# Minibinder changes against a Bacteroidota/Chlorobiota acyltransferase

The target is an acyltransferase from the Bacteroidota/Chlorobiota group, possibly a single domain of the protein.

Target sequence: MDEGVFISQHCTVSGTVHIGRNTLIGGFVTIIDGNHVFSDSASPVKTQGGVQKPIDIGEDVWIGTNSVILQGVRIGDHAVVAANATVTKDVPDWAVVAGTPARVIRDRREEA

Starting binder sequence: SDRVTLKNVNPTASEAREVNRMIREIRAEARRLGEGAKIRLEREHFIAVFEPDGDIIIRRRDQ

Backbone model:
């Protein structure tokens, strides 16, 4: 059986992502390691440059279909990102997150 | 740790099959060669490199 990383179709990785073993990336997932600076309200966004921070996805993670992972996010080992989530902040190990923006909805280790 | 690093990868369905196959193939070869191996595979759309530290780097071919 496949012990490695599995990457489904139509994913977009703009930049660099690191993915631990046994992680499954669902289809249509967007992973973006860059963002535009907009802190200067007196200047157009496009003139303020960008920030690029690689995304780090741990081991035994499931990223659900059609989710978006933003720059610099660390997704902990054994985490689950529900389908259609937008992950804007780090996800703790074992967390199940959902929504836009994604929120922790449970710990995977807890009884249902 | 046996991680995979993707750089600017945007696979179609058939390209995703290529990537997943390359990951399996390069890992199998690394296990045969043992500690410290460095391996490069080139396929139709992608290049995979297995680094001595165990990391696999996948990028689209320069074409």
């Amino acid at each position: 059986m496949d012990e490695g990383v599995f990457i489904s179709q139509h994913c977009t990785v703009s930049g660099t992502v690191h993915i631990g073993r046994n992680t499954l990336i669902g289809g249509f997932v967007t992973i973006i390691d860059g963002n535009h600076v907009f802190s200067d309200s007196a200047s157009p966004v496009k003139t303020q440059g960008g920030v690029q921070k690689p995304i780090d996805i741990g081991e035994d993670v499931w990223i659900g279909t059609n989710s978006v992972i933003l720059q610099g996010v660390r997704i902990g080992d054994h985490a689950v990102v529900a389908a259609n989530a937008t992950v804007t902040k780090d996800v703790p190990d074992w967390a199940v997150v959902a929504g836009t923006p994604a929120r922790v909805i449970r710990d995977r280790r807890e009884e249902a | 740790s046996d991680r995979v690093t993707l750089k600017n990868v945007n696979p179609t369905a058939s390209e995703a099959r290529e990537v997943n196959r390359m990951i399996r193939e390069i890992r199998a070869e690394a296990r045969r060669l043992g500690e410290g191996a460095k391996i490069r595979l080139e396929r139709e759309h992608f290049i995979a490199v297995f680094e001595p530290d165990g990391d696999i780097i996948i990028r689209r071919r320069d074409q």

All structures and effects on binding described here are computed predictions, not measurements.

## 1. P11L

With P11L, computed binding goes up sharply. In the binder's second strand, P11 forms a backbone hydrogen bond with target H10, whereas L11 pairs with both H10 and C11. Proline lacks an amide hydrogen, so replacing it probably supplies a donor that extends the strand pairing. Nearby, binder K7 and V9 gain packing against target T16 and V13, respectively, and binder N10 gains a hydrogen bond to target T12. This design becomes the parent.

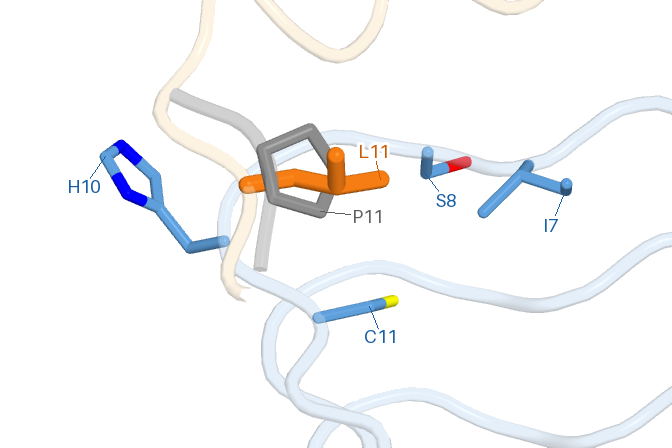
P11L with target I7, S8, H10 and C11, showing the old side chain in gray, the new one in orange and target residues in blue. Here and below, any dashes link polar atoms that lie close in one sampled model; a bond that most other predictions lack is treated as absent in the text.

## 2. D2N

D2N leaves predicted binding essentially unchanged. Binder D2 lies in the N-terminal loop, close to the like charge of target E3. The neutral asparagine avoids that pairing and packs against target R21, with no apparent net benefit. The parent is retained.

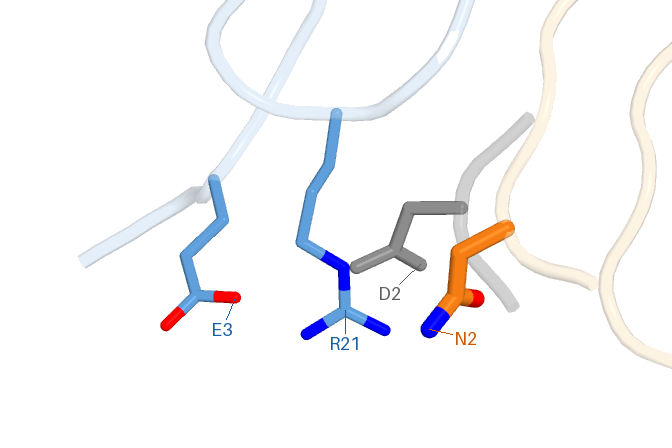
D2N beside target E3 and R21.

## 3. N8Q

N8Q is disfavored by the calculation. In the loop between the binder's first two strands, N8 bonds to the backbone of target G15 through both its main chain and its side chain. Q8 keeps the main-chain bond and rests against target S14, but loses the side-chain bond, probably because its amide extends too far. Binder D2 also no longer sits near target E3. The change is dropped.

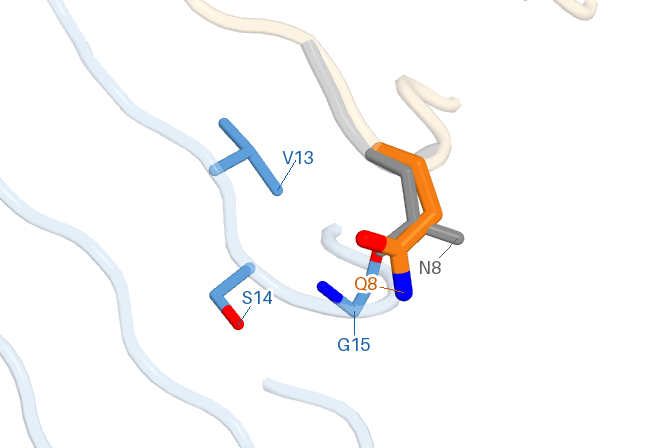
N8Q with target V13, S14 and G15.

## 4. V19S

The V19S design scores far below the parent and is set aside. V19, in the binder's first helix, only grazes target I7, and serine makes no consistent target contact. The like-charge approach of binder D2 to target E3 also disappears. These small differences hardly explain so large an effect. Valine may provide hydrophobic packing that holds the helix and binding strands in place, which a small polar residue would supply poorly.

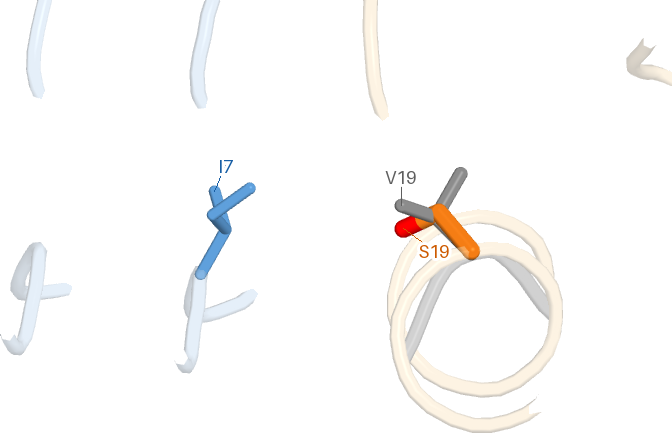
V19S next to target I7.

## 5. L6Q

L6Q is expected to reduce affinity greatly. From the binder's first strand, L6 packs against target I7, V13, V17 and I19 and forms a backbone hydrogen bond with V17. The glutamine variant has no reliably predicted binding arrangement, so its contacts cannot be assigned. A polar amide is probably a poor match for this hydrophobic patch, and L6 is kept.

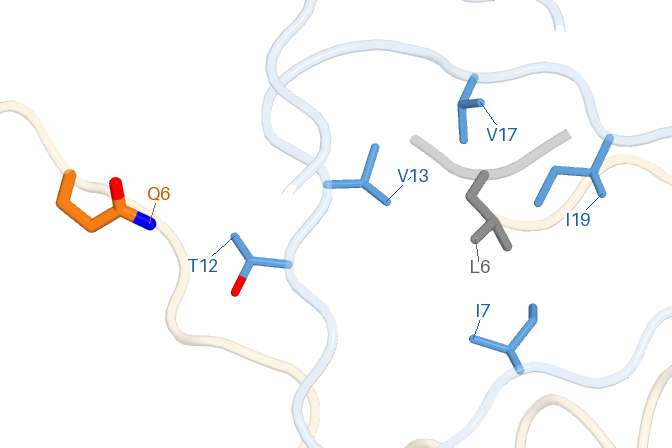
L6Q, with the variant superimposed on the parent's pose, among target I7, T12, V13, V17 and I19.

## 6. L11I

Computed binding goes down with L11I. Both residues make backbone hydrogen bonds with target H10 and C11, so the contacts do not account for the difference. Isoleucine branches closer to the backbone and may fit this end of the binder strand less well, suggesting that shape matters alongside a free amide hydrogen. Leucine stays.

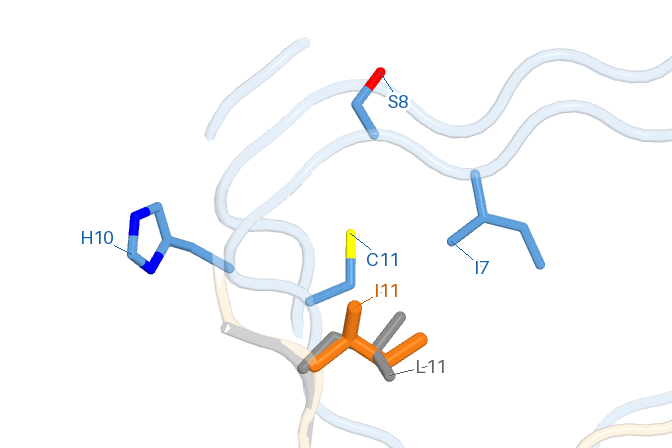
L11I with target I7, S8, H10 and C11.

## 7. R24E

R24E scores about level with the parent. R24, in the binder's first helix, makes only marginal contact with target D2, and glutamate places a like charge near that residue. The tolerance of a charge reversal suggests that this contact contributes little. The change is not adopted.

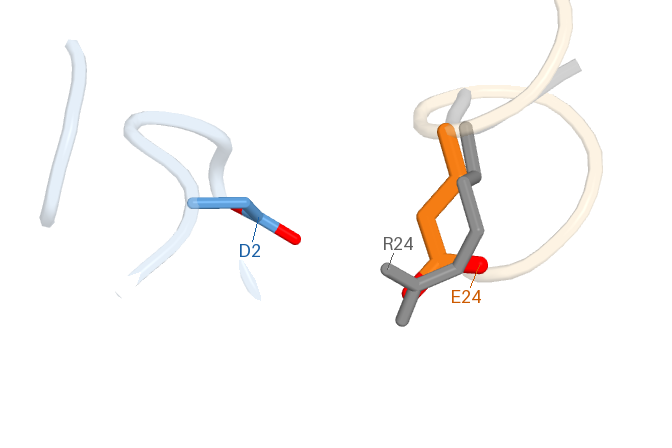
R24E near target D2.

## 8. T12R

T12R is computed to be unfavorable. Binder T12 lies in the loop leading into the first helix and lightly touches target Q9 and H10, whereas arginine brushes only H10. Binder L11 gains packing against target I7, but binder V9 loses its packing against target V13. The long, charged side chain may disturb how the adjoining strand sits. The parent is unchanged.

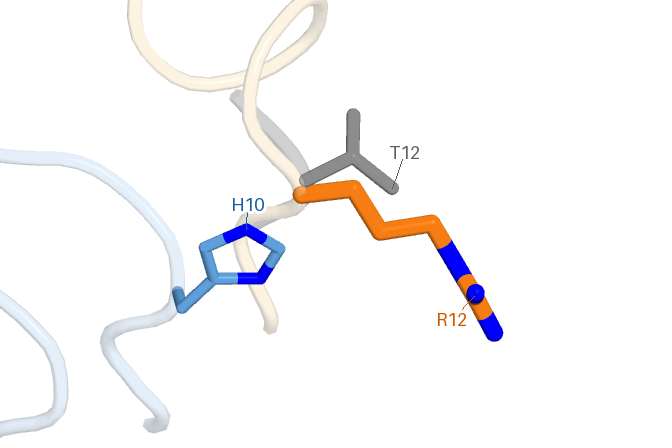
T12R beside target H10.

## 9. V19R

The calculation strongly disfavors V19R. The parent's helical valine has only a slight contact with target I7, yet with arginine the binder cannot be placed on the target with confidence. Since serine also fares much worse here, the loss of a compact hydrophobic side chain is a plausible common cause, with arginine adding bulk and charge. V19 is retained.

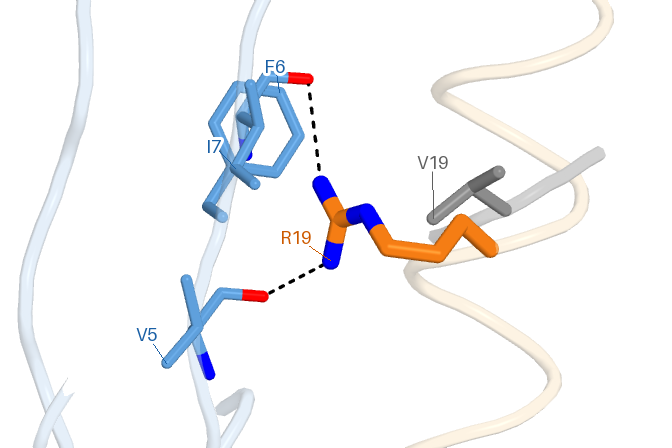
V19R with target V5, F6 and I7.

## 10. V9L

V9L has no clear effect on computed binding. In the binder's second strand, V9 both packs against target V13 and pairs with its backbone. Leucine preserves the hydrogen bonding but not the packing, which suggests that the backbone interaction matters more here. The parent keeps valine.

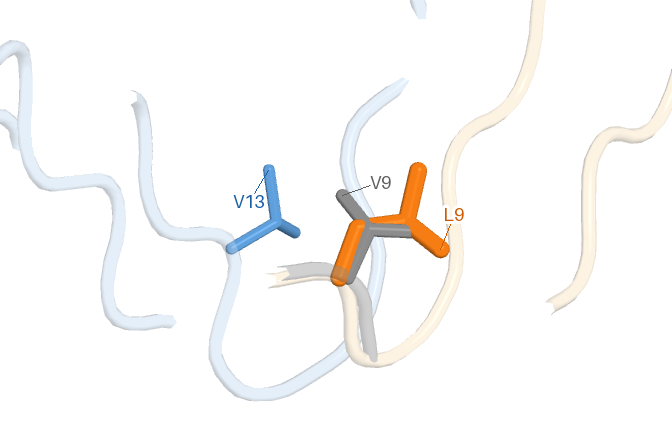
V9L next to target V13.

## 11. F46H

F46H is expected to enhance affinity. Position 46 lies in the binder's fourth strand, and neither phenylalanine nor histidine makes a persistent contact with the target. The contacts therefore do not explain the gain, although the smaller, more polar ring might act indirectly through the binder's fold. This design, carrying P11L/F46H, becomes the parent.

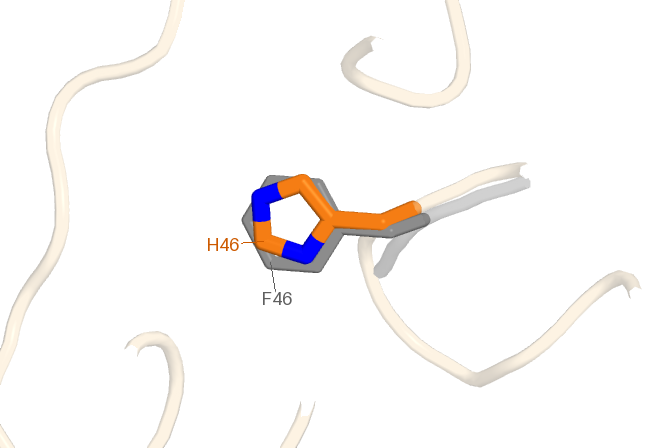
F46H, with no target residue close enough to be drawn.

## 12. T12S

T12S is computed to be neutral. Serine keeps the light contacts that threonine makes from this binder loop to target Q9 and H10. Together with the arginine result, this suggests that a small hydroxyl-bearing residue suits the position and that threonine's methyl group is dispensable. The change is not carried forward.

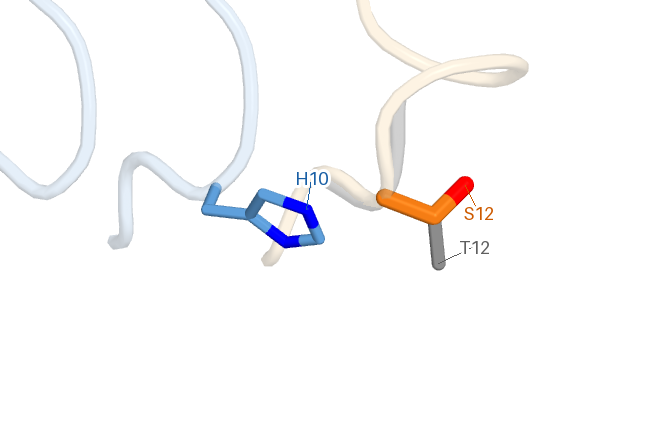
T12S beside target H10.

## 13. D62G

The D62G design scores much the same as the parent. Position 62 is in the binder's C-terminal tail, where neither residue engages the target consistently. Removing the charge and adding flexibility there appear to matter little, and D62 stays.

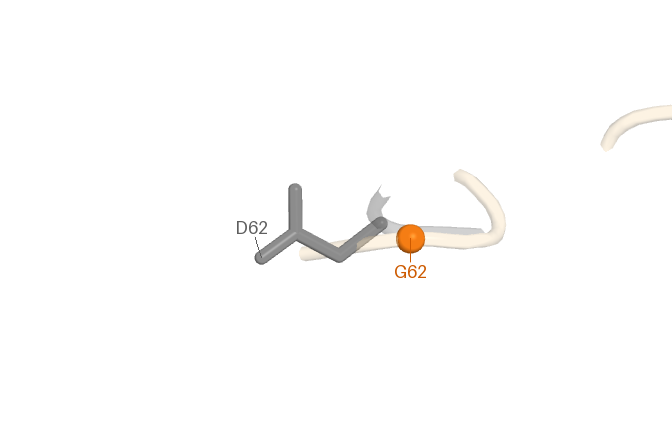
D62G, with no target residue within drawing range.

## 14. S14A

Computed binding holds steady with S14A. Binder S14 sits near the start of the first helix and, like the alanine replacing it, has no stable target contact. Alanine generally suits helices, but no advantage is evident here, so the parent stands.

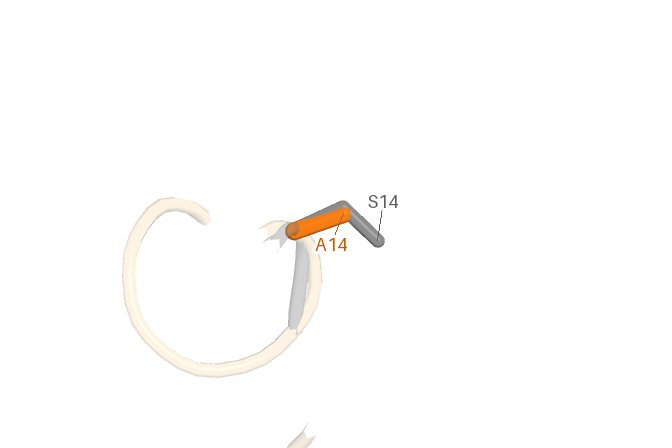
S14A, with no target residue near enough to show.

## 15. A16V

A16V scores below the parent. In the binder's first helix, A16 packs against target Q9, whereas valine packs against target I7. The strand pairing also changes: binder V9 gains a backbone hydrogen bond with target G15, binder L11 gains one with target V13, and the backbone of binder N8 bonds to target T16.

Meanwhile, binder L6 loses its packing against target I7, V13 and I19. The bulkier valine appears to shift the binder along the target strand, and the new hydrogen bonds seem not to compensate for the lost hydrophobic contacts. Alanine is retained.

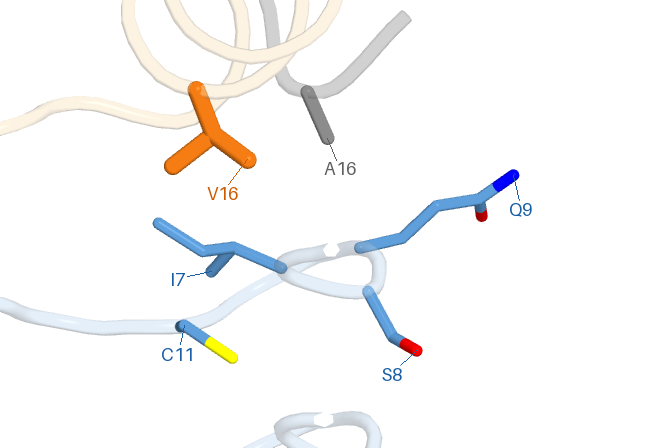
A16V with target I7, S8, Q9 and C11.

## 16. A37K

A37K is neither favored nor disfavored by the calculation. Position 37 lies in a binder loop, and neither alanine nor lysine makes lasting contact with the target. The added charge is probably accommodated in solvent. The change is not kept.

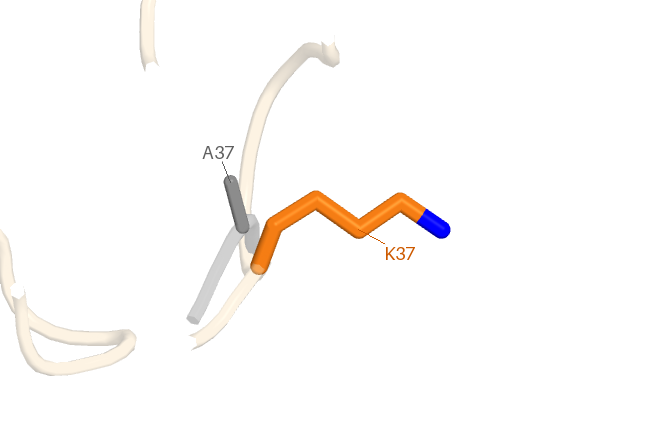
A37K, with no target residue close enough to appear.

## Final design

The best design overall is P11L/F46H. It scores far above the starting binder, and its interface is predicted with confidence.

Final binder sequence: SDRVTLKNVNLTASEAREVNRMIREIRAEARRLGEGAKIRLEREHHIAVFEPDGDIIIRRRDQ

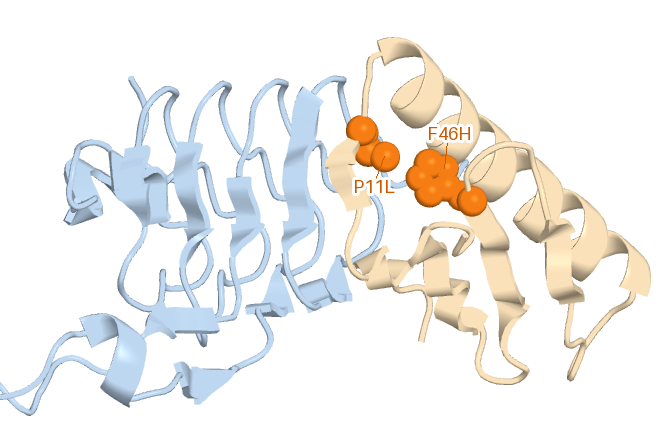
The whole final complex, with the target in pale blue, the binder in pale orange and the side chains that differ from the start as orange spheres.

## What the predictions favor

The predictions favor a binder that pairs its backbone with the target's strands. Binder V4, L6, N8, V9 and L11 hydrogen-bond to target I19, V17, G15, V13 and H10/C11, respectively. Position 11 does best with leucine, which offers the amide hydrogen that proline lacks and also scores above isoleucine. Position 8 favors asparagine, whose short amide side chain bonds to the G15 backbone, over glutamine.

The calculation also favors hydrophobic side chains at two binder positions: L6, which covers target I7, V13, V17 and I19, and V19, despite its slight direct contact. Polar or charged replacements at these positions produce the largest predicted losses. Small residues are preferred near target Q9, with alanine at binder position 16 and threonine or serine at 12; valine at 16 and arginine at 12 are best avoided.

Binder T5 and N10 hydrogen-bond to target H18 and T12, and binder N20 contacts target F6 and the I7 backbone, but these positions are untested. Histidine is favored over phenylalanine at binder position 46 for reasons the contacts leave open. The single changes tried at binder positions 2, 9, 14, 24, 37 and 62 make little difference to predicted binding.